# Designing a nanobody for an arginine-bearing strand

An exposed strand poses a chemical problem: its backbone offers hydrogen bonds, but a partner that takes them must also accommodate the neighboring side chains. This site, on a methyltransferase type 11 domain-containing protein, combined a short strand with an adjoining loop and mixed positive charges with nonpolar groups. All structures and outcomes here were predicted by modelling, and none was checked by experiment.

Target sequence: MNTAASHALGYPYFPYYPVVLDILRSRLAGRVLDAPCNRGWLGDMVRPATGRDVELDGIGPAGLPASANGYRRLTVHDLETPLPAAVPYDAVVCSEAIHLASNPGLLVRGFHDALRPGGTLVLTTPNAGRVRVRLRALLRGVHVDPWSAAARTEGALFPLGFAQLHQLLAHHGFHDITLHSVAETRQGRWLDHLLAWPARRYCRARLKHAQDEDSRHFWRQAGSEPSAHGNWLVVSARRPGER

Starting nanobody, 126 residues: QVQLQESGGGLVAAGGSLRLSCAASGNIFGIHNMGWYRQAPGKERELVASILYSGNAVYADSVKGRFTISRDNAKNTVYLAMASLKPEDTAVYYCAARRSDDPNVISFYAEDYNYWGQGTQVTVSS

Predicted complex (target, then binder):
Amino acid sequence: MNTAASHALGYPYFPYYPVVLDILRSRLAGRVLDAPCNRGWLGDMVRPATGRDVELDGIGPAGLPASANGYRRLTVHDLETPLPAAVPYDAVVCSEAIHLASNPGLLVRGFHDALRPGGTLVLTTPNAGRVRVRLRALLRGVHVDPWSAAARTEGALFPLGFAQLHQLLAHHGFHDITLHSVAETRQGRWLDHLLAWPARRYCRARLKHAQDEDSRHFWRQAGSEPSAHGNWLVVSARRPGER
Amino acid sequence: QVQLQESGGGLVAAGGSLRLSCAASGNIFGIHNMGWYRQAPGKERELVASILYSGNAVYADSVKGRFTISRDNAKNTVYLAMASLKPEDTAVYYCAARRSDDPNVISFYAEDYNYWGQGTQVTVSS
């Protein structure tokens, strides 16, 4: 799928789509919740990419008509309220929404409860921990002009870097929280690396002093290329299995 | 027990328009999701469009932009306005209704629909 093909289907193409699909394929996901399903990109792509007859449900607010293609059912639901009870899912995908939630904890708890034990949550969100975004916020004192009709990142209620997102997920019982790389074109690479160097060195020092594997896993990722420079955070996390 | 009566099918030239109606009668409490399916000769029944009591609607990709589903809740009637018809749209069109306790769920799987009409033929000539 390319940019022109996705626009013809009524949604933008994002470079993280293959990453999300690879996670679903590697986790052997059979029942998937798309929350929110937006314009239905996952319905078009999940079966070709995974080679599986995935049972895909969508949930989200009413707005523009969603494509029927690829979904078993759609639930019209305000994600600012608790998710309705359902048969547990193998995976939940939440693309481009957590940063817009007024109560992201409610949403994350809902995803935890919607997953079967051992199930996987996949989140995507604009990366507020990107070095240029952090510098902009430092110099302006704000992430976005509140009076602008700015894009998703600049309109976020809770701009999220990896550390913040990790803490939110861990607080609600997720483990194996993994930040994934997204292949994308970048400009100004040497200057961005210079500006990010102090934060990455801090994370490296904390990694050296880490006393357990969870802490090492966190600090390795917090100082990583996707965390410092990626345009999006693509994070997978696991609901604990039963003993 | 719910009865669904379709009307409005017929023969039309390519590029033409038709409007299908489906009136629901009987014990309609809990019927929140109604829709249209079609079955062309030699093919499986496929979703065309589906609508909730609230007016929220979804469409198959093959008809999006050409077909419009609507409902009149006072008459318990669902309409399918079909425009820019193509020979590929030739099929028997079935009205379907789904009883559930969740008024906000649209199902795309035919087996989830409890009640079906007898069907109305739509034929689009080239």
């Amino acid at each position: 799928m390319n940019t022109a093909a996705s626009h013809a289907l009524g949604y933008p193409y994002f470079p993280y789509y293959p990453v999300v699909l690879d996670i679903l394929r590697s986790r052997l996901a059979g029942r998937v919740l798309d929350a929110p399903c937006n314009r239905g990109w996952l319905g078009d792509m999940v079966r070709p990419a995974t080679g599986r007859d995935v049972e895909l449900d969508g949930i989200g607010p009413a707005g523009l008509p969603a494509s029927a293609n690829g979904y078993r059912r759609l639930t019209v639901h305000d994600l600012e309220t608790p998710l309705p009870a359902a048969v547990p899912y193998d995976a939940v995908v939440c693309s481009e929404a957590i940063h817009l939630a007024s109560n992201p904890g409610l949403l994350v708890r809902g995803f935890h409860d919607a997953l079967r034990p051992g199930g996987t949550l996949v989140l995507t969100t604009p990366n507020a921990g990107r070095v240029r975004v952090r510098l902009r916020a430092l110099l302006r004192g704000v992430h976005v002009d509140p009076w602008s009709a700015a894009a998703r990142t600049e309109g976020a209620l809770f701009p999220l870097g990896f550390a913040q997102l990790h803490q939110l997920l861990a607080h609600h019982g997720f483990h194996d929280i993994t930040l994934h790389s997204v292949a994308e074109t970048r400009q100004g690479r040497w200057l961005d690396h210079l500006l990010a160097w102090p934060a990455r060195r801090y994370c490296r020092a904390r990694l050296k002093h880490a006393q357990d594997e969870d802490s090492r896993h966190f600090w390795r990722q917090a100082g990583s290329e996707p965390s410092a420079h990626g345009n999006w955070l693509v994070v997978s996390a696991r609901r604990p299995g039963e003993r | 027990q719910v009865q669904l009566q379709e009307s409005g099918g017929g023969l039309v030239a390519a590029g033409g328009s038709l409007r299908l109606s489906c009136a629901a009668s009987g014990n309609i409490f809990g019927i929140h999701n109604m829709g249209w399916y079609r079955q062309a000769p030699g093919k499986e029944r496929e979703l065309v469009a589906s609508i909730l009591y609230s007016g929220n609607a979804v469409y198959a990709d093959s008809v999006k932009g050409r077909f419009t589903i609507s409902r009149d809740n006072a008459k318990n009637t669902v309409y399918l306005a079909m425009a820019s018809l193509k020979p590929e749209d030739t099929a028997v069109y079935y009205c379907a209704a789904r009883r559930s306790d969740d008024p906000n769920v649209i199902s795309f799987y035919a087996e989830d629909y409890n009640y079906w009409g007898q069907g109305t033929q739509v034929t689009v000539s080239s």

Numbering runs sequentially along each chain, without an antibody scheme, and every swap was in the binder. The site comprised the target's strand from Arg73 to Val76 and the preceding loop, which included Leu64, Ala68, Tyr71 and Arg72. The binder's third complementarity-determining loop, CDR3, lay along it, with backbone hydrogen bonds from Asn104, Ile106 and Phe108 to target Val76, Leu74 and Arg72, respectively. CDR2 and the framework made further contacts.

## CDR2 and the CDR3 strand

Predicted binding under L52F+Y59H was impaired. Both positions lay in CDR2, where Leu52 had grazed target Val76, and Tyr59 had grazed target residues Ala66 to Ala68. The variant had no reliable pose, and such light contacts did not explain why. The starting nanobody remained the best design so far.

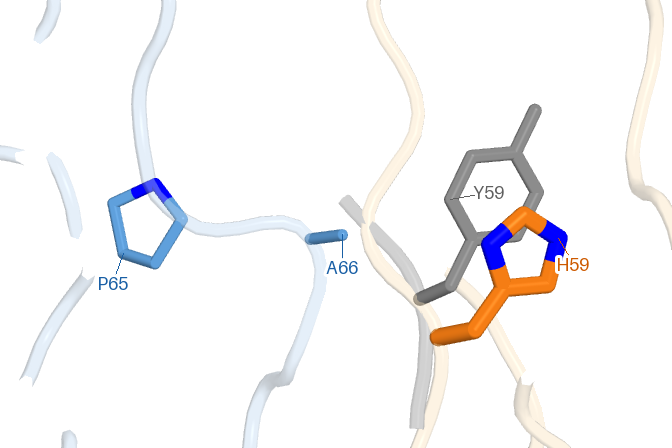
Y59H beside target Pro65 and Ala66, with the old side chain gray, the new one orange and target residues blue. Throughout, dashed lines are the polar contacts of just the one model drawn; the description keeps to bonds found in a majority of the models.

V105Y pushed predicted binding sharply downward. The binder's Val105 had rested against target Arg73 and Thr75, between two backbone hydrogen bonds. With tyrosine, no dependable placement emerged, perhaps because the ring crowded the paired strands.

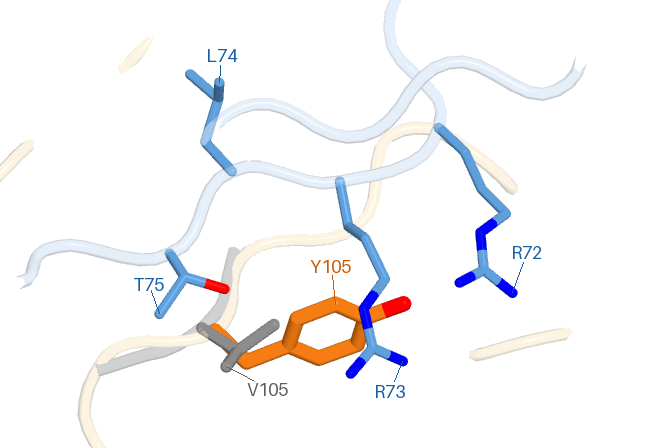
V105Y, laid onto the earlier pose, with target Arg72 to Thr75.

The computed effect of Y59F+F108Y on target engagement was a large reduction. This pair removed a hydroxyl from the lightly touching Tyr59 and added one to Phe108, which had nestled among target Ala68, Tyr71, Arg72 and Leu74. The pose became uncertain. A hydroxyl may have suited that largely nonpolar patch poorly, but neither swap was tested alone.

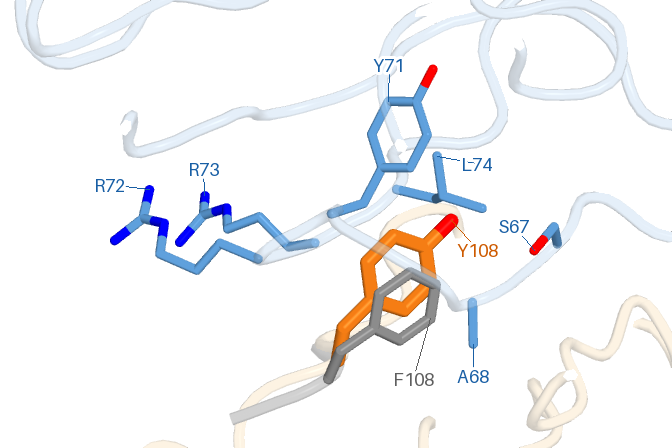
F108Y, laid onto the earlier pose, near target Ala68, Tyr71, Arg72 and Leu74.

Under L52H, the modelled interface became much weaker, with no trustworthy pose. Leucine's faint contact with target Val76 could hardly account for this. Since both rings tried here appeared in poorer variants, Leu52 may have helped shape the binder itself.

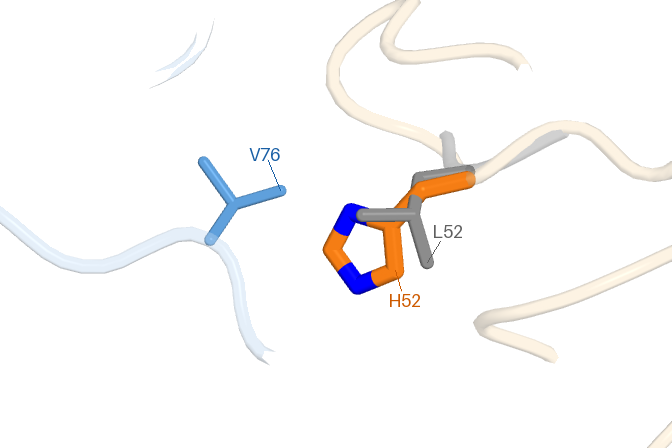
L52H, laid onto the earlier pose, near target Val76.

Predicted binding under R98N was preserved. Arg98, in the binder's CDR3, had sat near the like charge of target Arg73, whereas asparagine made no lasting contact. Any repulsion apparently cost little, and the swap was not kept.

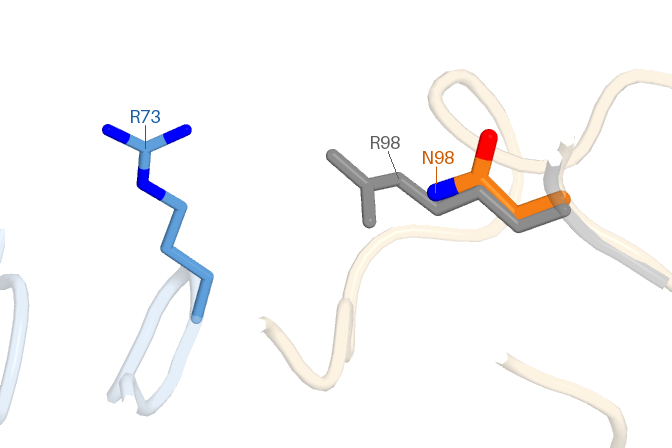
R98N near target Arg73.

N104T+V105P drove expected binding far downward. Binder Asn104 had packed against target Val76 and bonded to its backbone, with Val105 next along the strand. No convincing pose remained. Proline restricts the backbone and plausibly distorted the pairing, although threonine may have contributed.

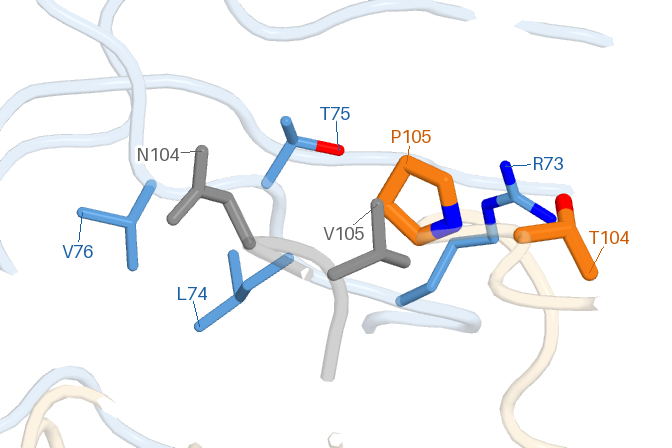
N104T+V105P, laid onto the earlier pose, along target Arg73 to Val76.

## The surface around the target's Arg72

For F108W+Y109H, predicted engagement fell far below that of the best design so far. The binder's Phe108 had occupied the patch beside target Leu74, and Tyr109 had leaned on target Arg72. The variant could not be placed reliably. Tryptophan may have been too bulky, but histidine's share was unknown.

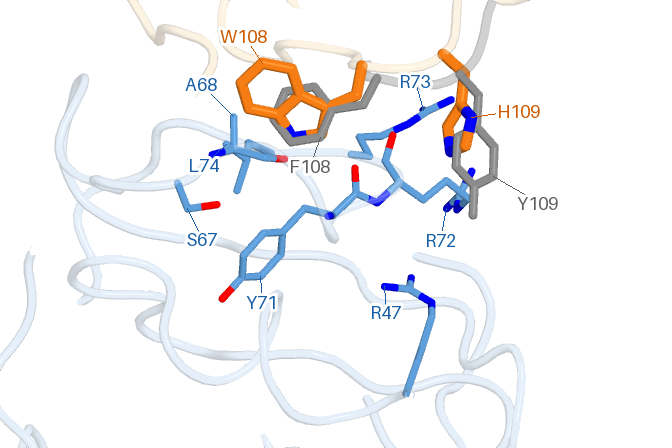
F108W+Y109H with target residues including Ala68, Tyr71, Arg72 and Leu74.

Under F108L, the computed interface became stronger. Leucine kept phenylalanine's packing against target Ala68, Tyr71, Arg72 and Leu74, along with the backbone bond to Arg72. Binder Val58 also gained contact with target Ala68. The patch evidently needed no aromatic ring, and a smaller nonpolar group may have let the partners settle together. This became the best design so far.

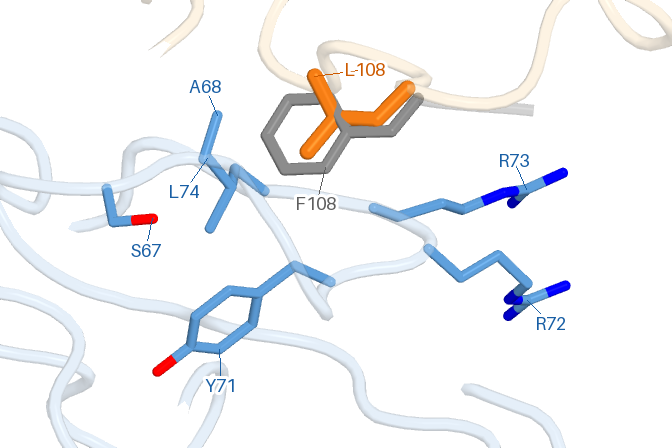
F108L among target Ala68, Tyr71, Arg72 and Leu74.

Expected binding under A57T+Y109R was essentially unchanged. In CDR2, threonine brushed target Leu64, where alanine had made no steady contact. Arginine at 109 still packed against target Arg72 but brought a like charge close. Small gains and costs may have cancelled, and neither swap was retained.

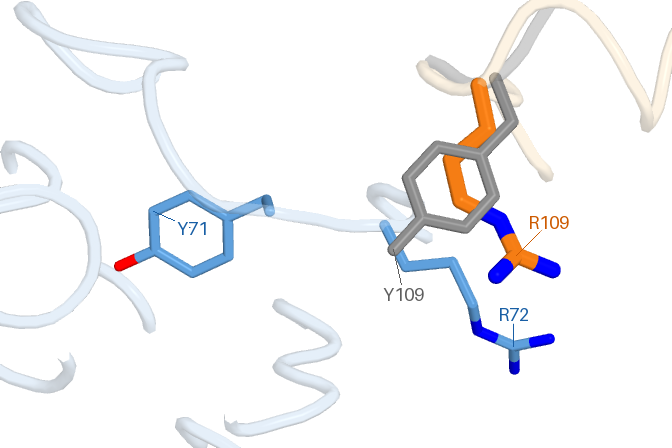
Y109R beside target Tyr71 and Arg72.

L108P sent predicted binding steeply downward and left no credible pose. Binder Leu108 had supplied both packing and a backbone bond to target Arg72. Proline lacks an amide hydrogen and leucine's reach, so it probably compromised both roles.

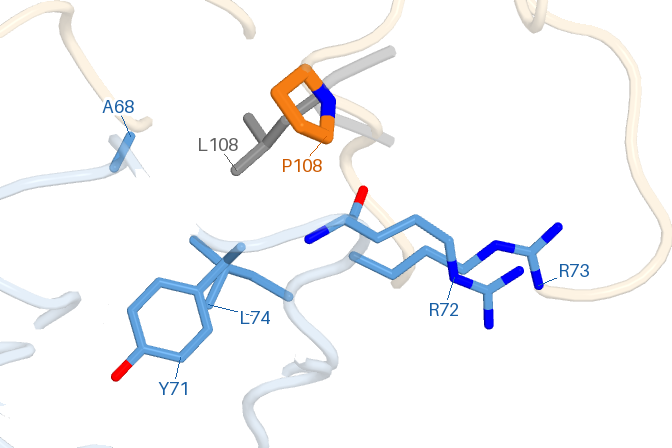
L108P, laid onto the earlier pose, near target Ala68 and Tyr71 to Leu74.

The modelled effect of A57N+Y109V on engagement was an improvement. Asparagine lightly touched target Leu64, and valine replaced tyrosine against target Arg72, whose hydrocarbon stem can support nonpolar packing. In the framework, Asp61 lost its hydrogen bond to target Ser67, and Lys64 its packing on target Ala66. These contacts did not explain the gain or assign it to either swap. Both were carried forward.

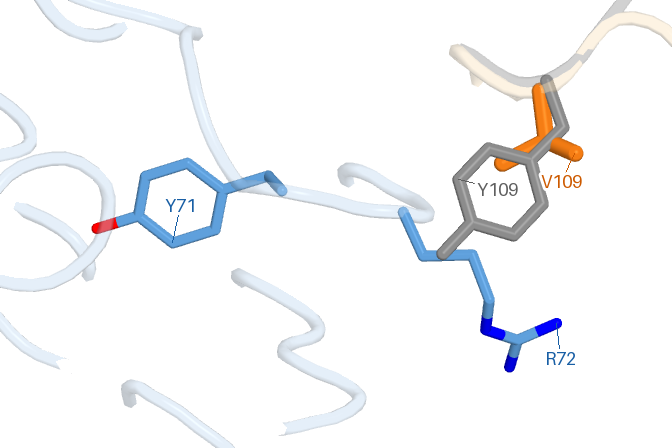
Y109V beside target Tyr71 and Arg72.

## The target strand and its flanks

Under N56G+R98M, the predicted interface became weaker. Binder Asn56 had packed against target Val76, whereas glycine only skimmed target Leu64. Methionine removed the charge near target Arg73 without making a steady contact. Binder Leu108 gained packing on target Arg72, but Val58 lost its contact with target Leu64. Because removing Arg98 had earlier mattered little, glycine was the likelier cause.

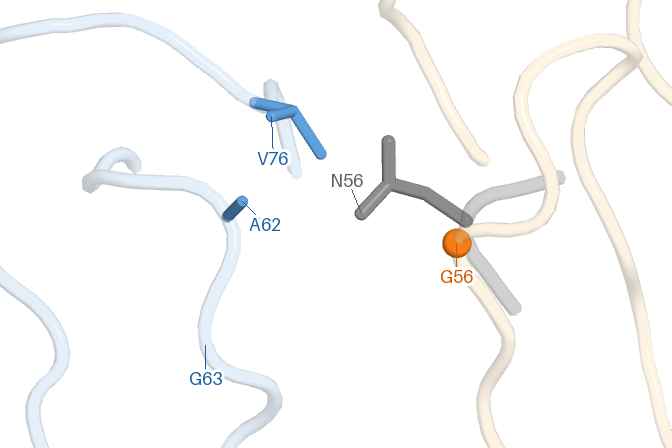
N56G near target Ala62, Gly63 and Val76.

Computed binding under N57W+I106N was severely impaired, and the pose was no longer dependable. The binder's Asn57 had only grazed target Leu64, while Ile106 had bonded to the backbone of target Leu74. Either the added bulk at 57 or the added polarity at 106 could have been responsible.

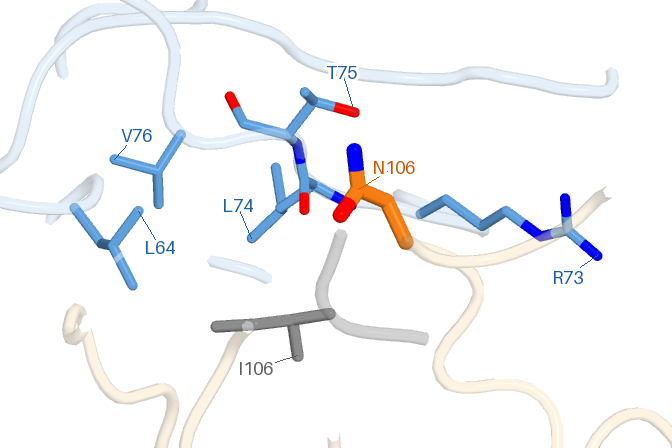
I106N, laid onto the earlier pose, near target Leu64 and Arg73 to Val76.

V105T pushed predicted binding upward. Threonine kept valine's packing against target Arg73 and Thr75 and added a hydrogen bond to Thr75, while binder Leu108 gained contact with target Arg72. Threonine shares valine's branched, strand-friendly shape, so it probably supplied a polar partner without the disruption suspected for tyrosine or proline. This variant became the best design so far.

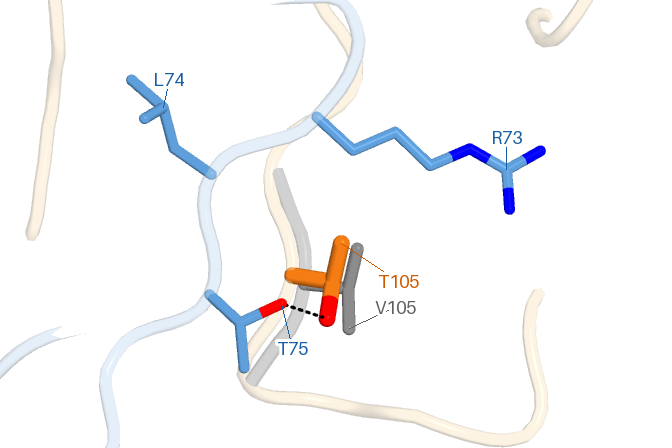
V105T against target Arg73, Leu74 and Thr75.

With I106Q, expected engagement was greatly reduced, and no reliable pose was found. Isoleucine's bond to target Leu74 used only backbone atoms, which glutamine also has, so that contact did not explain the loss. Together with the asparagine variant, this suggested that a branched, nonpolar side chain helped hold the binder's strand in shape.

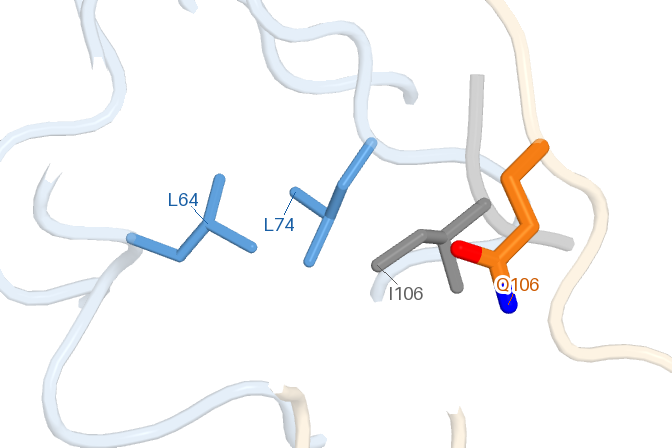
I106Q, laid onto the earlier pose, near target Leu64 and Leu74.

## The target's paired arginines

Under T105V+V109R, the modelled interface became far weaker. Valine retained the packing at 105 but gave up the hydrogen bond to target Thr75, and arginine still lay against target Arg72. The pose shifted, and Asp112 in CDR3 lost its salt bridge to target Arg73. Undoing the threonine swap probably explained part of the drop. Arginine had been tolerated at 109 before, so its cost may have depended on the surrounding design.

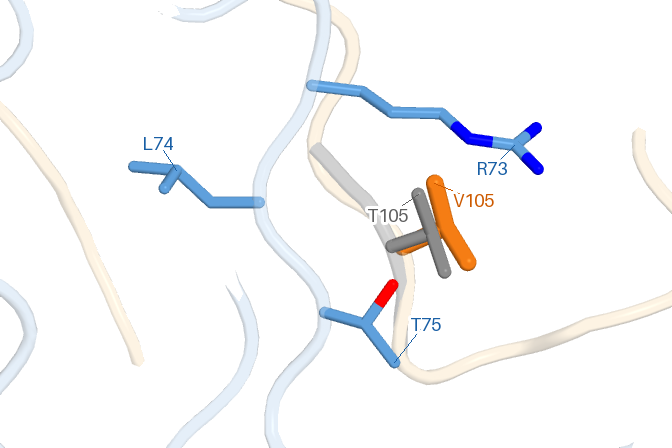
T105V beside target Arg73, Leu74 and Thr75.

Predicted binding under Y53R+D112E was improved. Position 53, in CDR2, made no steady target contact before or after. Binder Asp112 had formed a salt bridge with target Arg73 alone, whereas glutamate, one methylene longer, reached both Arg72 and Arg73. That reach was the likelier explanation, although the swaps were not separated. Both were kept.

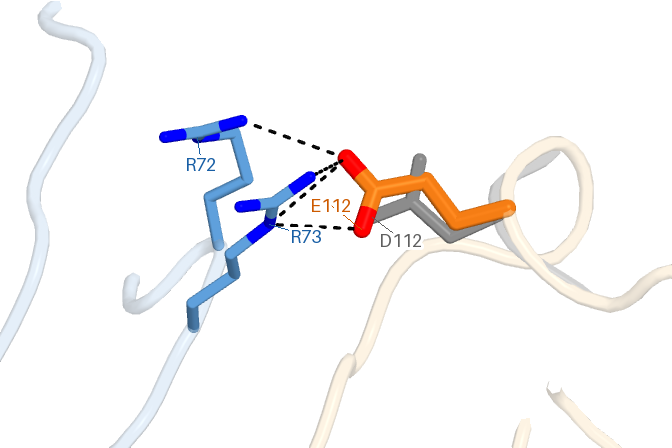
D112E with target Arg72 and Arg73.

## What the target asks of a binder

The best design overall carried Y53R+A57N+V105T+F108L+Y109V+D112E. Its predicted binding was far better than that of the starting nanobody, and its interface was modelled with confidence.

Final sequence: QVQLQESGGGLVAAGGSLRLSCAASGNIFGIHNMGWYRQAPGKERELVASILRSGNNVYADSVKGRFTISRDNAKNTVYLAMASLKPEDTAVYYCAARRSDDPNTISLVAEEYNYWGQGTQVTVSS

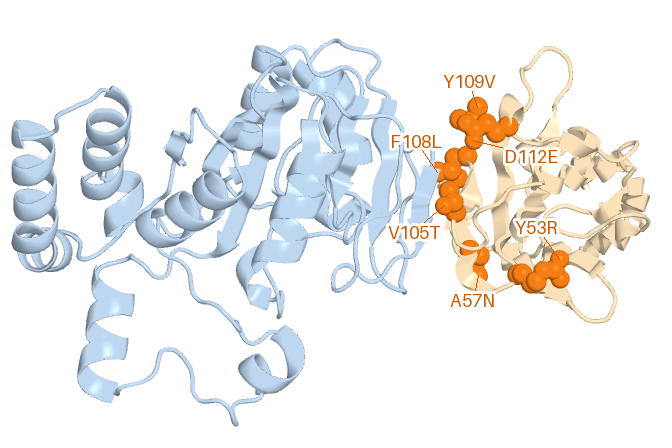
The whole final complex, with the target pale blue, the binder pale orange and side chains that differ from the start as orange spheres.

The predictions favored a CDR3 strand whose positions 104, 106 and 108 bonded to the backbone of target Val76, Leu74 and Arg72. Along it, they favored threonine at 105 to hydrogen-bond with target Thr75, isoleucine at 106, and leucine at 108 against target Tyr71 and Leu74. Valine sufficed at 109, and glutamate at 112 paired with both target arginines. Around this core, binder Asn56 and Val58 packed on target Val76 and Leu64, while framework Asp61 and Lys64 hydrogen-bonded to target Asn69 and Ala66.

The predictions disfavored proline in the binder's strand, tyrosine at 105 and polar amides at 106. Variants with larger rings at 108, rings at 52 or glycine at 56 also fared poorly, although most of that evidence came from paired swaps. Overall, the models favored an intact backbone pairing, compact side chains along it, and an acidic group long enough to reach both arginines.